The starting design was an 85-residue helical minibinder directed at the small ribosomal subunit protein uS7c. Every structure and binding outcome described here came from prediction, and none from measurement.

Target sequence: MSRRGTAENKIQKSDPIYRNRVVNMLINHIMKHGKKALAYRIFYRALKRIQQKTGQKNPLHVLREAVLEVTPKIAVKARRVSGSIQQVPIEIKSAQGKALAIRWLLVASRKRPGQNMAFKLSSELVDAAKGRGDAIRKKEETKKMAEANRTRAHSR

Starting binder: DYEELFNQLLDEVDHVDDEDEEANRMMMENVDLLHNMSRAMSDGDEEAYEYYKRRYRKKIKKFAKLLKKKRKEKRKRGGGKHHHQ

Binder helix 1 laid Phe6, Leu9, Leu10 and Val13 around target Tyr44, while its Asp11 paired with target Lys48. In the following loop, Val16 and Asp18 met target Arg41 and Arg45. Helix 2 brought Met27, Met28 and Val31 against a surface formed by target Ala37, Tyr40, Arg41 and Tyr44, then continued toward target Pro16 and Ile17.

## Variant 1: M27I

Binder Met27, in helix 2, rested against target Ala37 and Arg41. Its replacement with isoleucine was predicted to be strongly deleterious. No reliable binding arrangement emerged, possibly because a side chain branched near the backbone could not reproduce methionine's flexible reach.

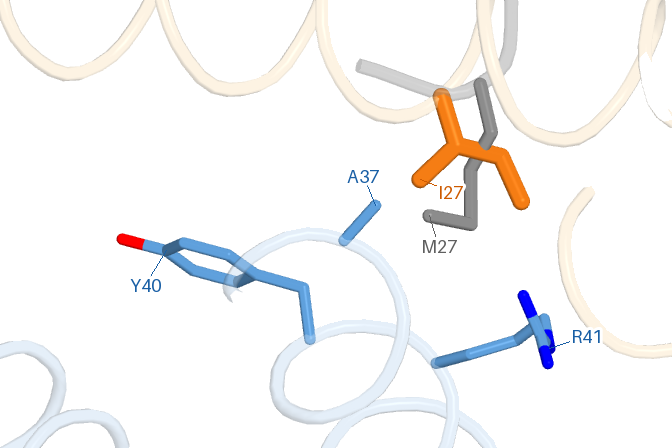
M27I is shown beside target Ala37, Tyr40 and Arg41, with the old side chain gray, the new one orange and target residues blue. These views use one predicted model apiece and draw its polar contacts as dashes; the text follows the consensus of the predictions, so the two can differ.

## Variant 2: M27V

Valine was next substituted for the same methionine beside target Ala37 and Arg41. Predicted affinity fell sharply relative to the starting design, and the complex was again uncertain. Valine shares isoleucine's branching and is shorter still, so both results suggested a need for a long, flexible side chain.

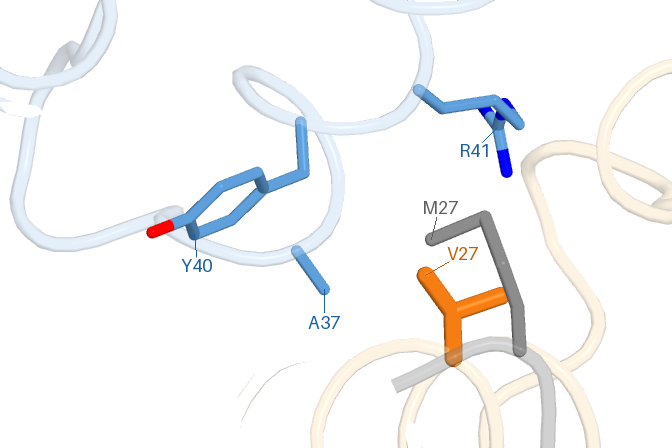
M27V is shown with target Ala37, Tyr40 and Arg41.

## Variant 3: N7R and L34E

Binder Asn7, in helix 1, only grazed target Gln51 and Lys57, and Leu34, in helix 2, had no consistent target partner. With arginine and glutamate in their respective places, the variant was predicted to bind worse. Arg7 remained marginal, Glu34 brushed target Tyr44, and binder Val13 shifted its packing from target Arg45 to Arg41. Neither new charge found a salt bridge, but their separate effects were unresolved.

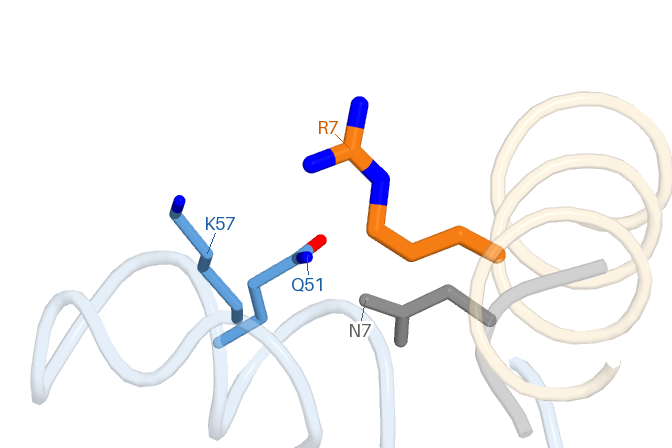
N7R is shown with target Gln51 and Lys57.

## Variant 4: D18W

Tryptophan replaced Asp18, the binder loop residue that formed salt bridges with target Arg41 and Arg45. The result was expected to be a much weaker binder. It could not be placed on the target with confidence, plausibly because a bulky neutral ring offered the two arginines no compensating charge.

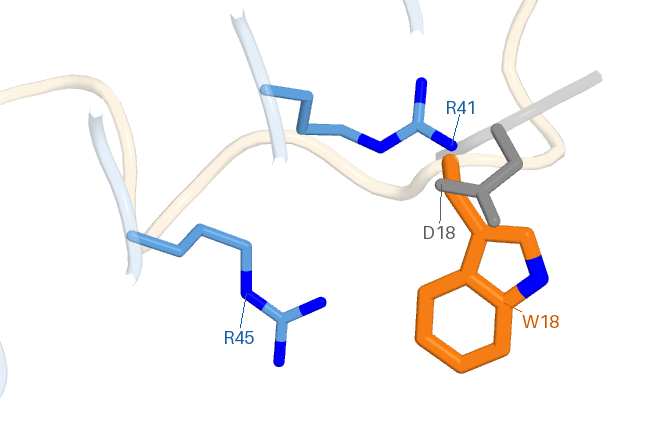
D18W is shown with target Arg41 and Arg45.

## Variant 5: K62G

Binder Lys62, in helix 3, made no lasting contact with the target. Changing it to glycine was predicted to be beneficial, and this variant became the incumbent, the design on which further substitutions were made. Gly62 also lacked a steady partner, so contacts did not explain the gain. Removing a positive charge may have reduced repulsion from the basic target.

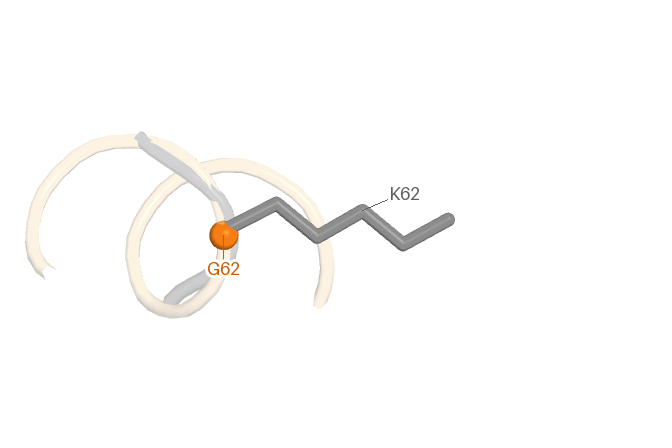
K62G is shown with the old binder laid onto the new pose and no target residue near enough to draw.

## Variant 6: D14E and V16E

In the incumbent, Asp14 of helix 1 formed a salt bridge with target Arg49, and the backbone of loop residue Val16 hydrogen-bonded to target Arg45. Converting both to glutamate was predicted to impair binding severely. Both interactions disappeared: Glu14 lay against target Lys48, and Glu16 scarcely reached target Arg41, although the backbone of binder Asp17 gained a hydrogen bond to that arginine. Acidic groups apparently needed precise placement, even on a basic surface.

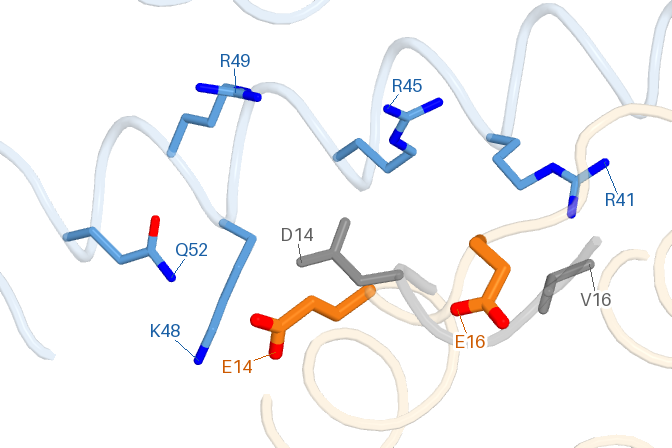
D14E and V16E are shown with target Arg41, Arg45, Lys48, Arg49 and Gln52.

## Variant 7: F6Y

Binder Phe6, in helix 1, nestled against target Tyr44, Leu47 and Leu60. With tyrosine there, predicted affinity fell. The new ring kept all three partners, which suggested that the cost lay in bringing a polar hydroxyl into a largely nonpolar site.

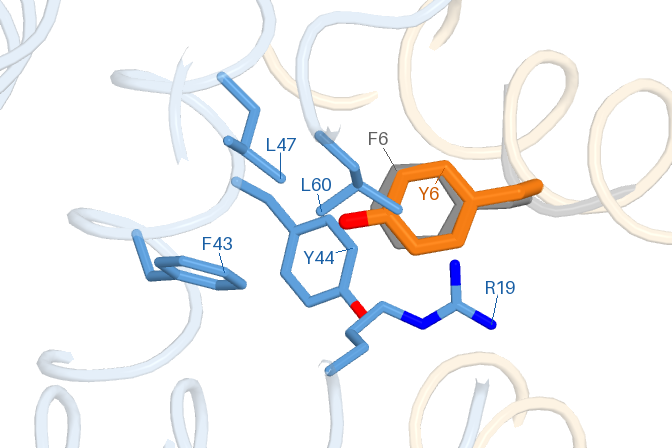
F6Y is shown with target Arg19, Phe43, Tyr44, Leu47 and Leu60.

## Variant 8: F6Y and V31F

The same tyrosine substitution was combined with phenylalanine at binder Val31, which touched target Tyr40 and Tyr44 from helix 2. This pair was predicted to bind far worse than the incumbent and yielded no dependable complex. Because F6Y alone had cost less, the larger residue at position 31 probably added to the damage, perhaps by crowding the target's tyrosines.

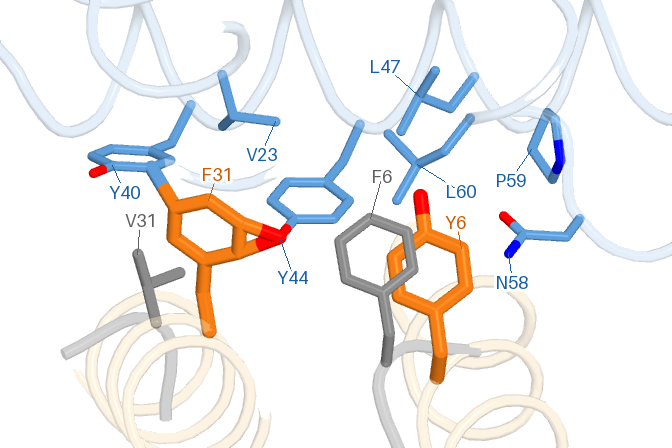
F6Y and V31F are shown with target Val23, Tyr40, Tyr44, Leu47, Asn58, Pro59 and Leu60.

## Variant 9: N24V

Binder Asn24, in helix 2, both lay against target Arg41 and hydrogen-bonded to it. Substitution with valine was predicted to be highly deleterious. Val24 preserved the packing but had no polar side-chain group, pointing to the lost hydrogen bond as the likely cause.

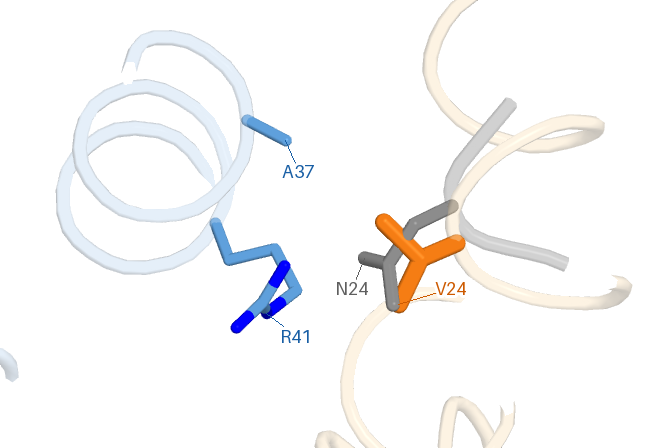
N24V is shown with target Ala37 and Arg41.

## Variant 10: L10F and S42D

Phenylalanine replaced binder Leu10, which contacted target Tyr44, Leu47, Lys48 and Pro59, and aspartate replaced Ser42 of helix 2, which touched target Ile17. Predicted affinity dropped steeply, and the binder's placement became uncertain. An oversized ring, a charge beside a nonpolar residue, or both could have been responsible.

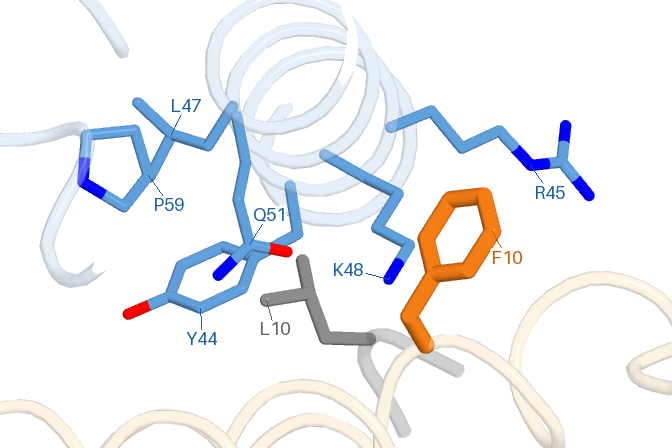
L10F is shown with target Tyr44, Arg45, Leu47, Lys48, Gln51 and Pro59.

## Variant 11: M41R

Binder Met41 leaned on target Pro16 from helix 2. The arginine variant was expected to be a weaker binder than the incumbent. Its new side chain held no stable contact with the target, presumably because the charged group favored solvent over the proline ring.

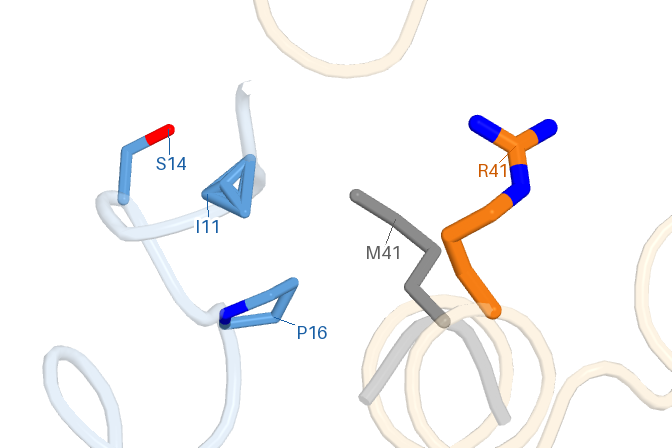
M41R is shown with target Ile11, Ser14 and Pro16.

## Variant 12: E3L

Early in helix 1, binder Glu3 touched and hydrogen-bonded to Asn58 in a target loop. Leucine at this position was predicted to improve binding, and it joined K62G in the incumbent. Leu3 gave up the hydrogen bond but packed against both Lys57 and Asn58 of the target, suggesting that nonpolar contact was worth more here. Elsewhere, binder Asp14 gained a salt bridge to target Arg45 and binder Asn24 reached target Ala37, while binder Leu10 lost target Pro59.

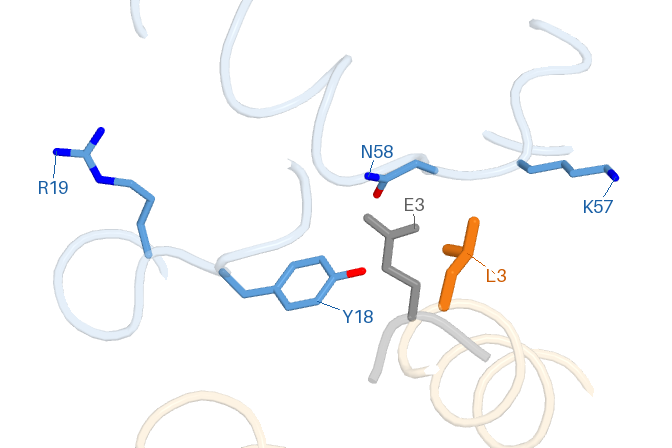
E3L is shown with target Tyr18, Arg19, Lys57 and Asn58.

## Variant 13: L3Y and V16R

Binder Leu3, beside target Lys57 and Asn58, became tyrosine. Binder Val16, which touched target Arg41 and bonded through its backbone to target Arg45, became arginine. Together these were predicted to be strongly deleterious, leaving no trustworthy model of the complex. Repulsion among the arginines was plausible, though a poor fit of Tyr3 could not be excluded.

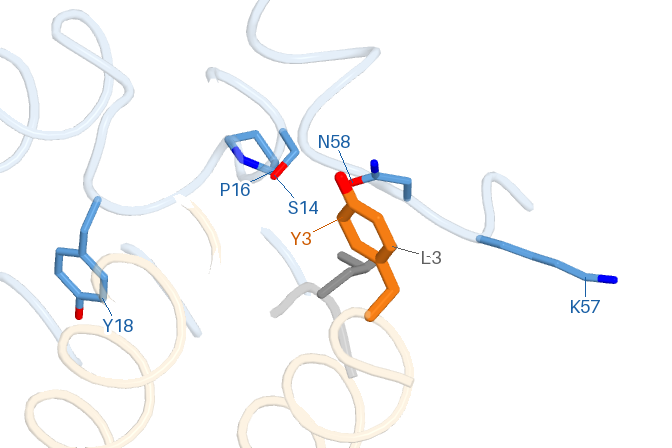
L3Y is shown with target Ser14, Pro16, Tyr18, Lys57 and Asn58.

## Variant 14: F6K

Lysine took the place of binder Phe6 against target Tyr44, Leu47 and Leu60. The variant was predicted to bind much worse, and its contacts could not be assigned reliably. Together with F6Y, this implied a hydrophobic patch that tolerated a hydroxyl poorly and a charge still less.

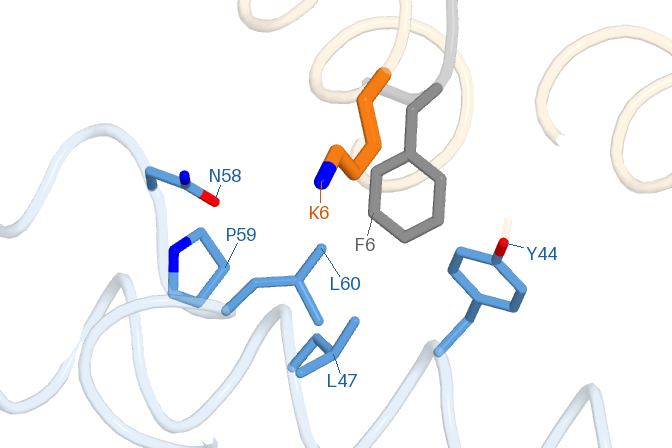
F6K is shown with target Tyr44, Leu47, Asn58, Pro59 and Leu60.

## Variant 15: V13S

Binder Val13, late in helix 1, sat against target Tyr44 and Arg45, with its backbone hydrogen-bonded to the latter. Serine there was predicted to impair binding greatly. No convincing bound structure resulted. Since serine retained the same backbone groups, lost nonpolar packing seemed the likelier cause.

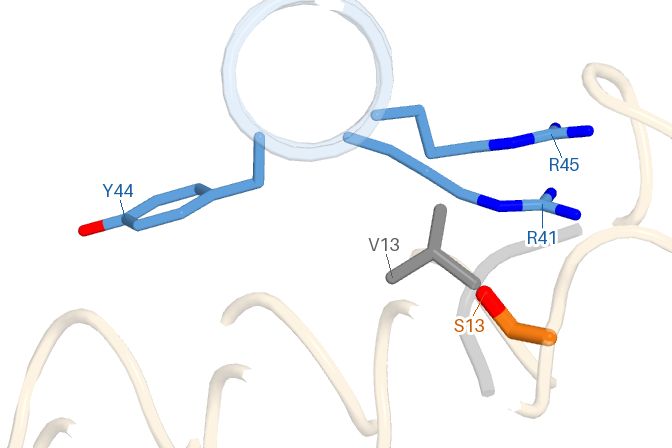
V13S is shown with target Arg41, Tyr44 and Arg45.

## Variant 16: L3K

Binder Leu3, lying against target Lys57 and Asn58, was changed to lysine. Predicted affinity fell far below the incumbent's. Lys3 only skimmed target Asn58, and binder Val13 lost its contacts with target Arg45, although binder Ser38 gained a hydrogen bond to the backbone of target Pro16. Leucine had now outranked two charged residues here, and lysine may also have been repelled by target Lys57.

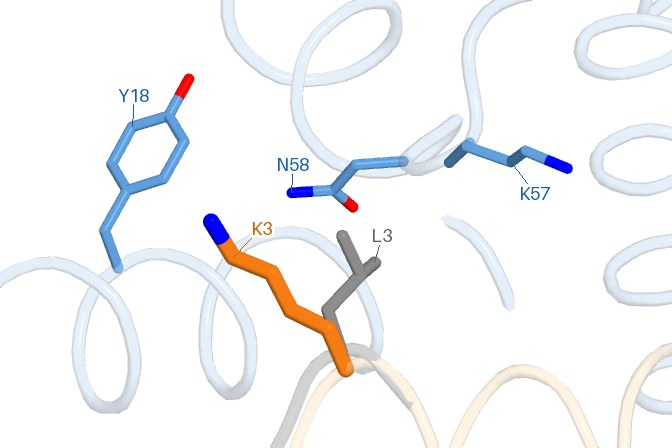
L3K is shown with target Tyr18, Lys57 and Asn58.

## Variant 17: L10I and D14Q

Isoleucine replaced binder Leu10, then touching target Tyr44 and Leu47, and glutamine replaced binder Asp14, then salt-bridged to target Arg45 and Arg49. The variant was expected to be a stronger binder and became the incumbent. Ile10 kept both partners and added target Lys48 and Pro59. Gln14 hydrogen-bonded to the backbone of target Tyr44 and lay along target Arg45 and Lys48. This closer fit apparently outweighed the loss of the salt bridges, of binder Leu3's contact with target Lys57, and of binder Val13's contacts with target Arg45. Neither substitution could be credited alone.

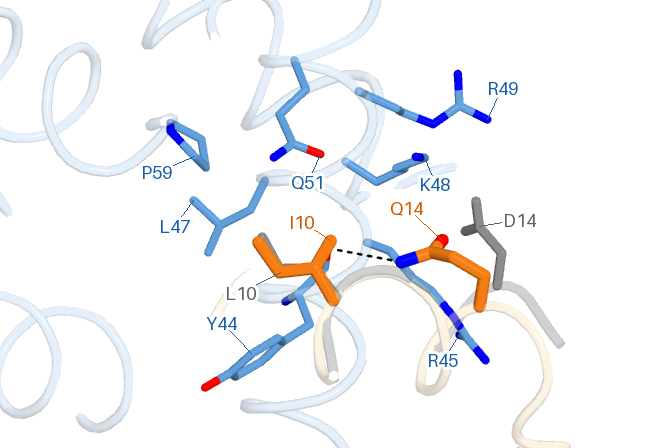
L10I and D14Q are shown with target Tyr44, Arg45, Leu47, Lys48, Arg49, Gln51 and Pro59.

## The resulting design

The best design overall carried E3L, L10I, D14Q and K62G, and was predicted to bind far better than the start, with a confidently modelled interface.

Final binder: DYLELFNQLIDEVQHVDDEDEEANRMMMENVDLLHNMSRAMSDGDEEAYEYYKRRYRKKIKGFAKLLKKKRKEKRKRGGGKHHHQ

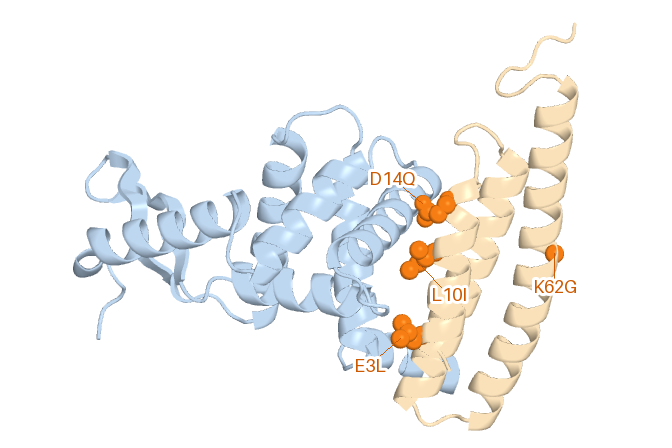
The final complex is shown with the target pale blue, the binder pale orange and side chains that differ from the start as orange spheres.

The predictions favored a closely fitted nonpolar face on binder helix 1: leucine at position 3, phenylalanine at 6, an aliphatic residue at 10 and valine at 13, covering target Tyr44, Leu47 and the stretch from Asn58 to Leu60. Isoleucine at 10 was favored in combination with glutamine at 14. On helix 2, the preferred residues were methionine at 27 against target Ala37 and Arg41, methionine at 41 against target Pro16, and probably a compact side chain at 31.

The favored polar contacts were specific ones, with binder Asp18 bridging target Arg41 and Arg45, and binder Asn24 hydrogen-bonding to target Arg41. The predictions argued against removing those groups, placing branched isoleucine or valine at 27, or introducing polar or charged side chains at 3, 6, 13 or 41. Every variant that added a positive charge along the interface had lower predicted affinity, yet extra negative charge was no guarantee of improvement against this basic target.